Designing a nanobody against a PepSY domain-containing protein

The target is a PepSY domain-containing protein from Alphaproteobacteria.

Target sequence: MRKSLAILFLFATLGATGLARADEDDCTVPMAQWQPREAVQRVAAEQGVTVRRIKIDDGCYQINGRDASGRKVEIKVNPQTLEVIDIEYDD

Starting nanobody, numbered sequentially along the chain: QVQLVESGGGLVQAGDSLRLSCAASGRTSANLQLGWFRQAPGKERERVASIRILAGTIDYADSVKGRFTISRDNAKRTLYLQMNTLKPEDTAVYYCAAGLGGGWDYWGQGTQVTVSS

Structure prediction before any mutation:
């Protein structure tokens, strides 16, 4: 019941004998099929998001911005279909 | 991938209040909208209230404005419907729903609300 970090060290020290999950891109769209950055800005506007930055992360577009209430948000968007695939808030 | 489970329904008298809860599990981080729908016997399912997650926009059906309040608790992944001043016309099965885009992709099994006069 102790909250010591032994569990954290145990998993970290399992000698790499466990299979680490490979890094996985959330999007696997060839670059030739990507929509332009301006289309991603329109997605943000449709969702009421104030854009601070658009970058590429995990093979996807990522919008860093604020939602309508001013909370910092990170939104992943498929670069071909422009569908929102993940929304994370910075609390 | 999203599972929705409603609770809080029951039999109440006209004028009473009731709060419905909808617990969400699974991959909820792609949801763009959340909502409550209802279906009375012999009628089409209708939207009661909805929230657009990023825009913060809340919409109510005219029949419930001023009486019902939709809200959510992000930490508990729970959507609520506070129903005040209930009327017999509010009798229905209430459904929680979540959508990834312009539509509604995930639905709960529903919870019965019965309002007697």
């Amino acid at each position: 019941m102790r909250k010591s970090l032994a569990i954290l060290f145990l998993f970290a020290t399992l000698g790499a004998t466990g299979l680490a999950r490979a890094d996985e891109d959330d999007c696997t769209v060839p670059m030739a099929q990507w929509q332009p950055r301006e289309a991603v800005q329109r997605v943000a506007a449709e969702q009421g998001v104030t854009v601070r930055r658009i970058k590429i992360d995990d093979g996807c577009y990522q919008i860093n911005g604020r939602d309508a209430s001013g909370r910092k948000v990170e939104i992943k968007v498929n670069p071909q279909t422009l569908e929102v695939i993940d929304i994370e808030y910075d609390d | 991938q999203v599972q929705l489970v409603e609770s809080g329904g029951g039999l109440v008298q006209a004028g009473d209040s009731l709060r419905l809860s909808c617990a969400a599990s699974g991959r909820t981080s792609a949801n763009l909208q959340l909502g409550w729908f209802r279906q009375a016997p012999g009628k089409e399912r209708e939207r009661v209230a909805s929230i657009r997650i990023l825009a913060g926009t809340i919409d109510y059906a005219d029949s419930v404005k001023g009486r019902f309040t939709i809200s959510r608790d992000n930490a508990k992944r729970t959507l609520y419907l506070q129903m005040n001043t209930l009327k017999p016309e509010d009798t229905a099965v209430y459904y929680c729903a979540a959508g990834l885009g312009g539509g509604w992709d995930y639905w709960g099994q529903g919870t019965q609300v019965t309002v007697s006069s």

All structures and effects described here come from computation, and none has been measured in an experiment.

Does the binder replacement G56->T in CDR2 tend to improve or spoil binding? It is predicted to spoil it. Threonine adds a branched side chain and restricts a flexible backbone, but neither this variant nor the starting design can be placed reliably on the target, so contacts cannot explain the loss. The starting design remains the incumbent, the best so far.

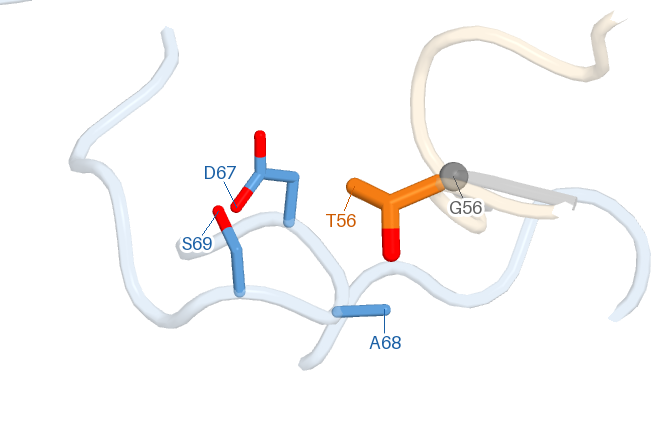
G56->T near target D67, A68 and S69, with the old side chain gray, the new one orange and target residues blue. The close-ups each come from a single predicted structure, whose polar contacts are dashed; a bond that most other predictions lack is treated as absent in the text.

Does L54->I, also in CDR2, favour binding or disfavour it? The prediction disfavours it. The side chain stays hydrophobic while its branch moves closer to the backbone. Again there is no dependable complex to interpret, and leucine stays.

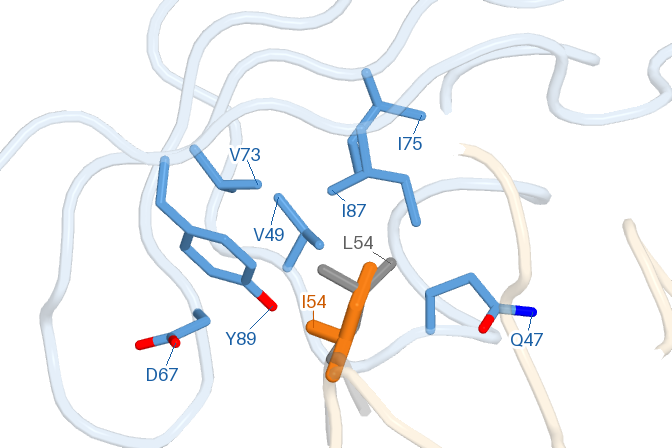
L54->I among target Q47, V49, I75 and I87.

Would S29->R in CDR1 make the nanobody bind any differently from the incumbent? Yes, it is expected to bind more strongly. A credible complex now appears, in which binder R29 rests against target D86, forms salt bridges with D86 and E88, and makes a backbone-to-backbone hydrogen bond with I87. A long, positive side chain probably suits this acidic strand far better than a short, neutral serine. This variant becomes the incumbent.

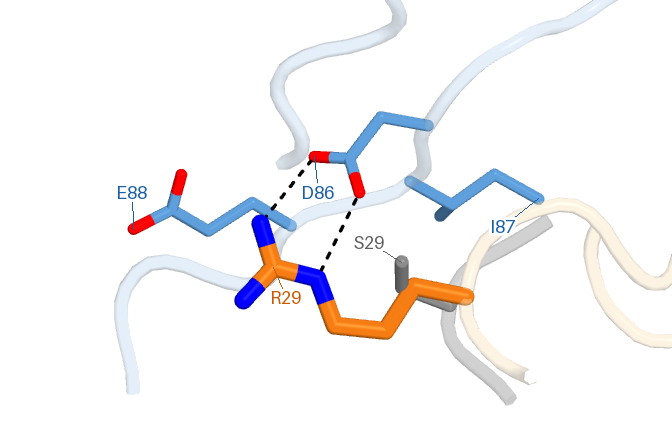
S29->R beside target D86, I87 and E88.

Is this binder improved by L54->Y? It appears not; predicted binding worsens sharply. In the incumbent, L54 nestles among target Q47, V49, I75 and I87, and its backbone hydrogen-bonds to that of A68. With tyrosine the binder has no clear placement, which suggests that a large ring with a polar tip fits this mostly hydrophobic patch poorly.

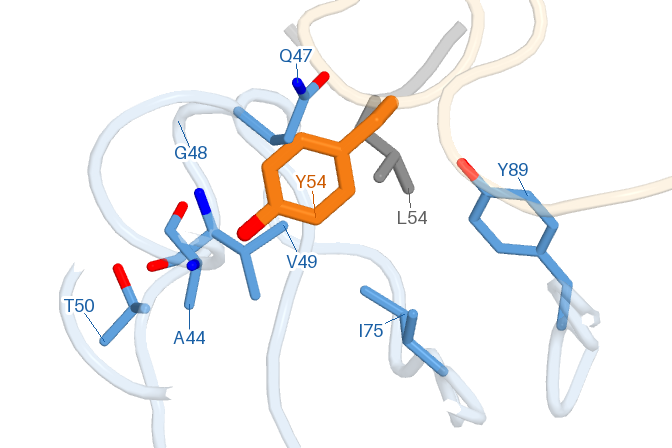
L54->Y, overlaid on the incumbent's pose, near target Q47, V49, I75 and Y89.

Would you expect R29->A to improve or spoil binding? In the model it spoils it badly. Alanine cannot make the salt bridges to target D86 and E88, and the complex becomes uncertain. It could in principle keep the backbone bond to I87, so the arginine side chain seems to be what matters.

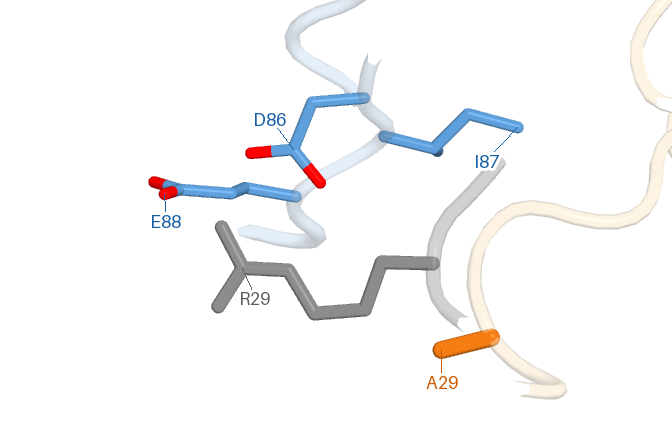
R29->A beside target D86, I87 and E88.

Do N31->Y in CDR1 and R52->A and I53->V in CDR2 together favour binding or disfavour it? They are predicted to disfavour it. Beforehand, binder N31 only grazes target I87, binder I53 grazes target Y89, and R52 has no consistent partner. The variant lacks a reliable pose, and the loss cannot be assigned to any one replacement.

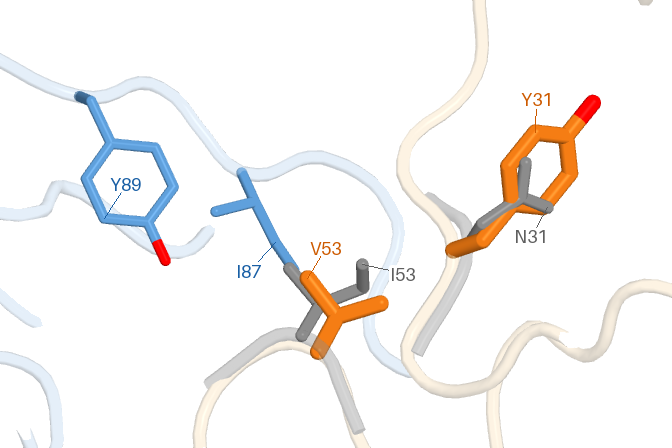
I53->V and N31->Y near target I87 and Y89.

Would R29->E, A30->N and L32->D, all in CDR1, change how the nanobody binds? Yes, it is modelled to bind much more weakly, with no settled position on the target. Glutamate puts a negative charge where arginine paired with target D86 and E88. Polar groups also replace A30, which lies against target I85, and L32, which lies against target Q47 and V84. Charge repulsion and lost hydrophobic packing are both plausible, but this variant cannot separate them.

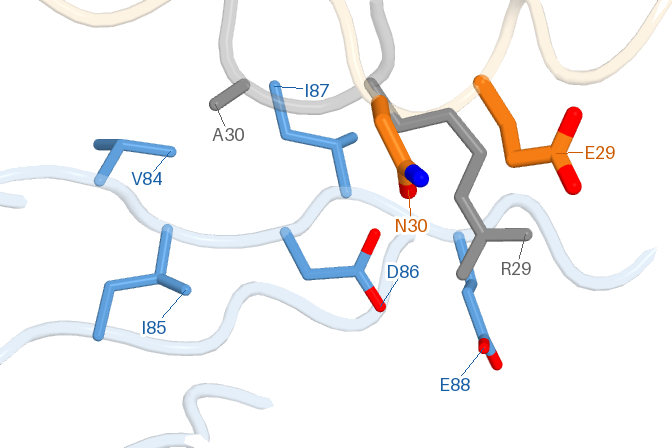
R29->E and A30->N alongside target residues V84 to E88.

Is the binder improved by I53->L? It appears not; computed binding falls steeply. Binder I53 makes only glancing contact with target Y89, yet leucine leaves the complex ill defined. So light a contact does not explain the result, though branching near the backbone may help shape CDR2.

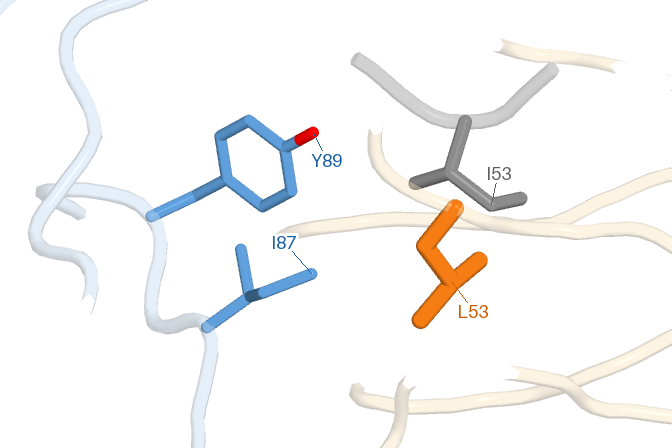
I53->L near target I87 and Y89.

Does R27->Y in CDR1 tend to help binding or spoil it? It is predicted to spoil it severely. Binder R27 donates a hydrogen bond to the backbone of target I85, whereas the tyrosine variant cannot be positioned with confidence. Arginine's flexible reach or its charge may be needed beside this acidic strand.

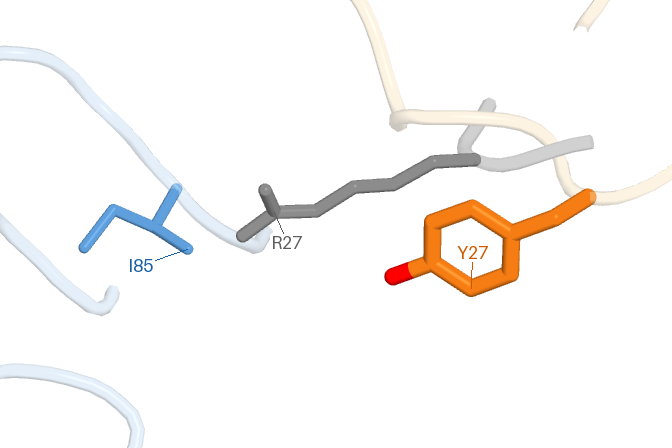
R27->Y, overlaid on the incumbent's pose, near target I85.

Does R29->Y favour binding or disfavour it? The model strongly disfavours it. Tyrosine offers bulk but no positive charge for target D86 and E88, and no dependable pose remains. Taken with serine and alanine, it suggests that charge pairing matters more here than size alone. The incumbent still carries only S29->R.

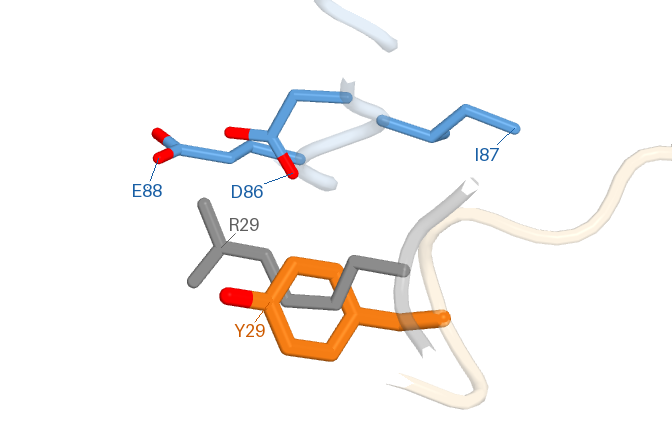
R29->Y beside target D86, I87 and E88.

Would L100->R in CDR3 leave the nanobody binding any differently? Yes, more strongly, according to the prediction. Neither leucine nor arginine holds a lasting target contact here, although binder R27 gains a hydrogen bond to the backbone of target E24. The benefit may be indirect, or may reflect extra positive charge near an acidic surface. The new incumbent carries both R29 and R100.

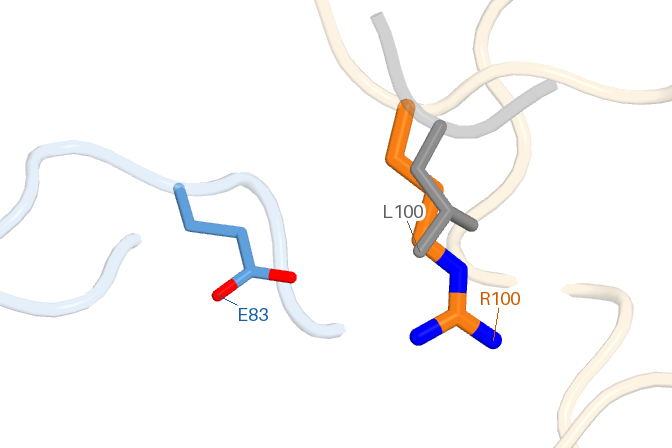
L100->R with target E83.

Is this binder improved by R52->G? It appears not; predicted binding is far worse. Binder R52 has no persistent target contact in the incumbent, so lost contacts do not account for the variant's uncertain pose. One possibility is that glycine loosens the loop that presents L54.

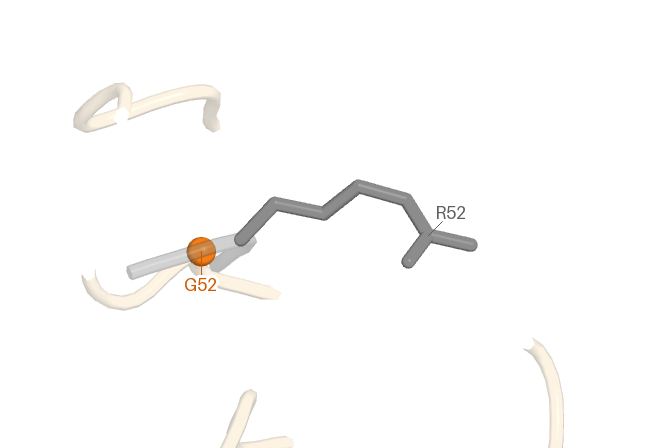
R52->G, overlaid on the incumbent's pose, with no target residue close enough to draw.

Do R29->T, N31->D and L54->R together tend to improve or spoil binding? They are expected to spoil it greatly, and no convincing complex forms. Threonine gives up the salt bridges to target D86 and E88, aspartate adds negative charge where N31 brushed target I87, and arginine brings a charge to the patch around target V49, I75 and I87. Any of these could contribute.

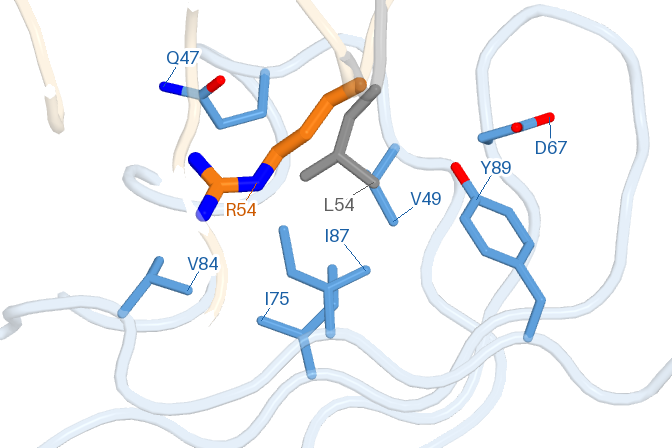
L54->R, overlaid on the incumbent's pose, among target Q47, V49, I75 and I87.

Does the combination of R29->N, I53->W and A55->V favour binding or disfavour it? It heavily disfavours it in the model, leaving the pose unresolved. Asparagine lacks the charge that pairs with target D86 and E88, and tryptophan adds bulk near target Y89. Valine might crowd the backbone hydrogen bond between binder A55 and target Q47. Their separate effects are unknown, and the incumbent stands.

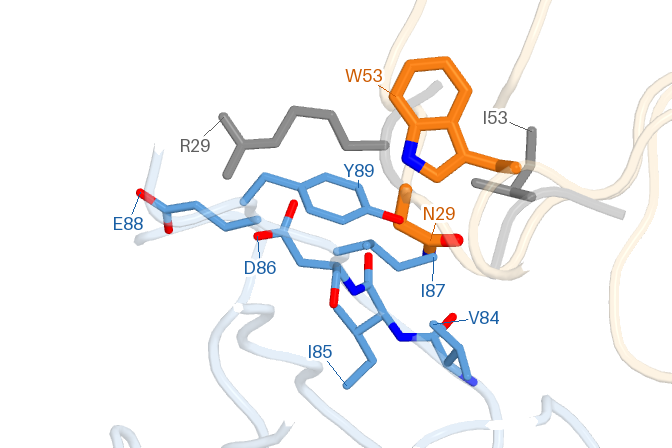
R29->N and I53->W, overlaid on the incumbent's pose, alongside target residues V84 to Y89.

Would N31->I and L34->V in CDR1, with G101->N in CDR3, make any difference to binding? Yes, it is predicted to be stronger. Binder I31 only brushes target I87, as asparagine did, and position 34 has no regular contact before or after. Where G101 had no steady partner, N101 sits against target E83 and hydrogen-bonds to the backbone of V84. This hold on a target loop is a tempting explanation, but no variant isolates it. All three replacements pass into the incumbent.

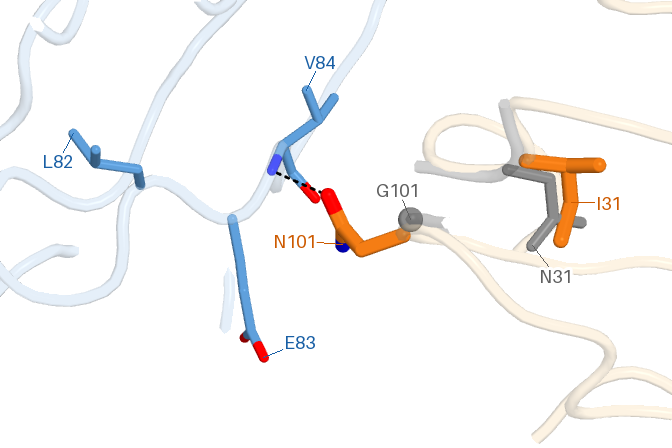
G101->N and N31->I with target L82, E83 and V84.

Is the binder improved by R52->W? It appears not; computed binding worsens. In this incumbent, R52 hydrogen-bonds to the backbone of E46 in a target helix. Tryptophan makes no lasting contact, and binder A30 also loses its packing against target I85. The rigid ring probably cannot reproduce arginine's reach and may shift the neighbouring loop, so R52 stays.

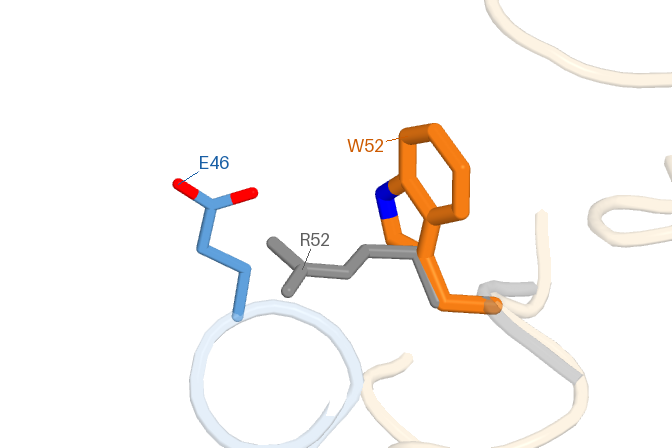
R52->W near target E46.

The best design overall carries S29->R, N31->I, L34->V, L100->R and G101->N. It is predicted to bind far better than the starting nanobody, although its modelled interface is only moderately certain.

Final sequence: QVQLVESGGGLVQAGDSLRLSCAASGRTRAILQVGWFRQAPGKERERVASIRILAGTIDYADSVKGRFTISRDNAKRTLYLQMNTLKPEDTAVYYCAAGRNGGWDYWGQGTQVTVSS

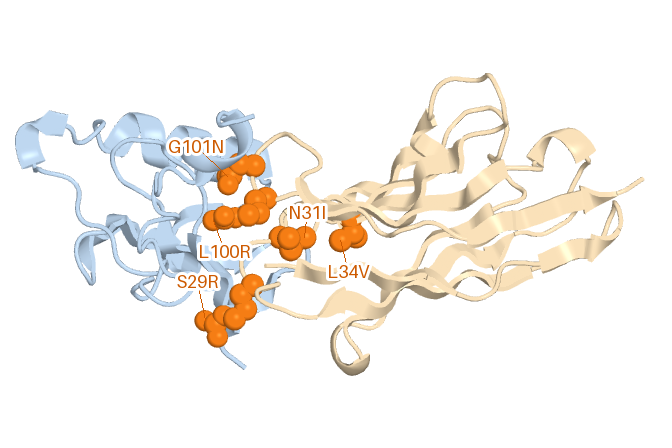
The whole final complex, with the target pale blue, the binder pale orange and side chains that differ from the start as orange spheres.

The predictions favour a binder that meets this target's acidic residues with positive charge and its hydrophobic patch with aliphatic side chains. Binder position 29 calls for arginine, pairing with target D86 and E88 while its backbone bonds to I87. Position 54 does best with leucine against target Q47, V49, I75 and I87, supported by backbone bonds from binder L54 to target A68 and from binder A55 to target Q47. In CDR1, nonpolar A30 covers target I85, and L32 covers target Q47 and V84.

Around that core, the favoured design uses polar side chains: R27 now forms a salt bridge with target D25, R52 reaches the backbone of target E46, and N101 engages target E83 and V84. Arginine is also preferred to leucine at binder position 100, despite having no steady contact.

The predictions argue against neutral or acidic residues at binder position 29, isoleucine or tyrosine at 54, and giving up the arginines at 27 and 52. Polar replacements at 30 and 32 and arginine at 54 also look unpromising, though they appear only in combinations. Even a lightly engaged residue such as I53 deserves care, since a change as small as leucine is strongly disfavoured.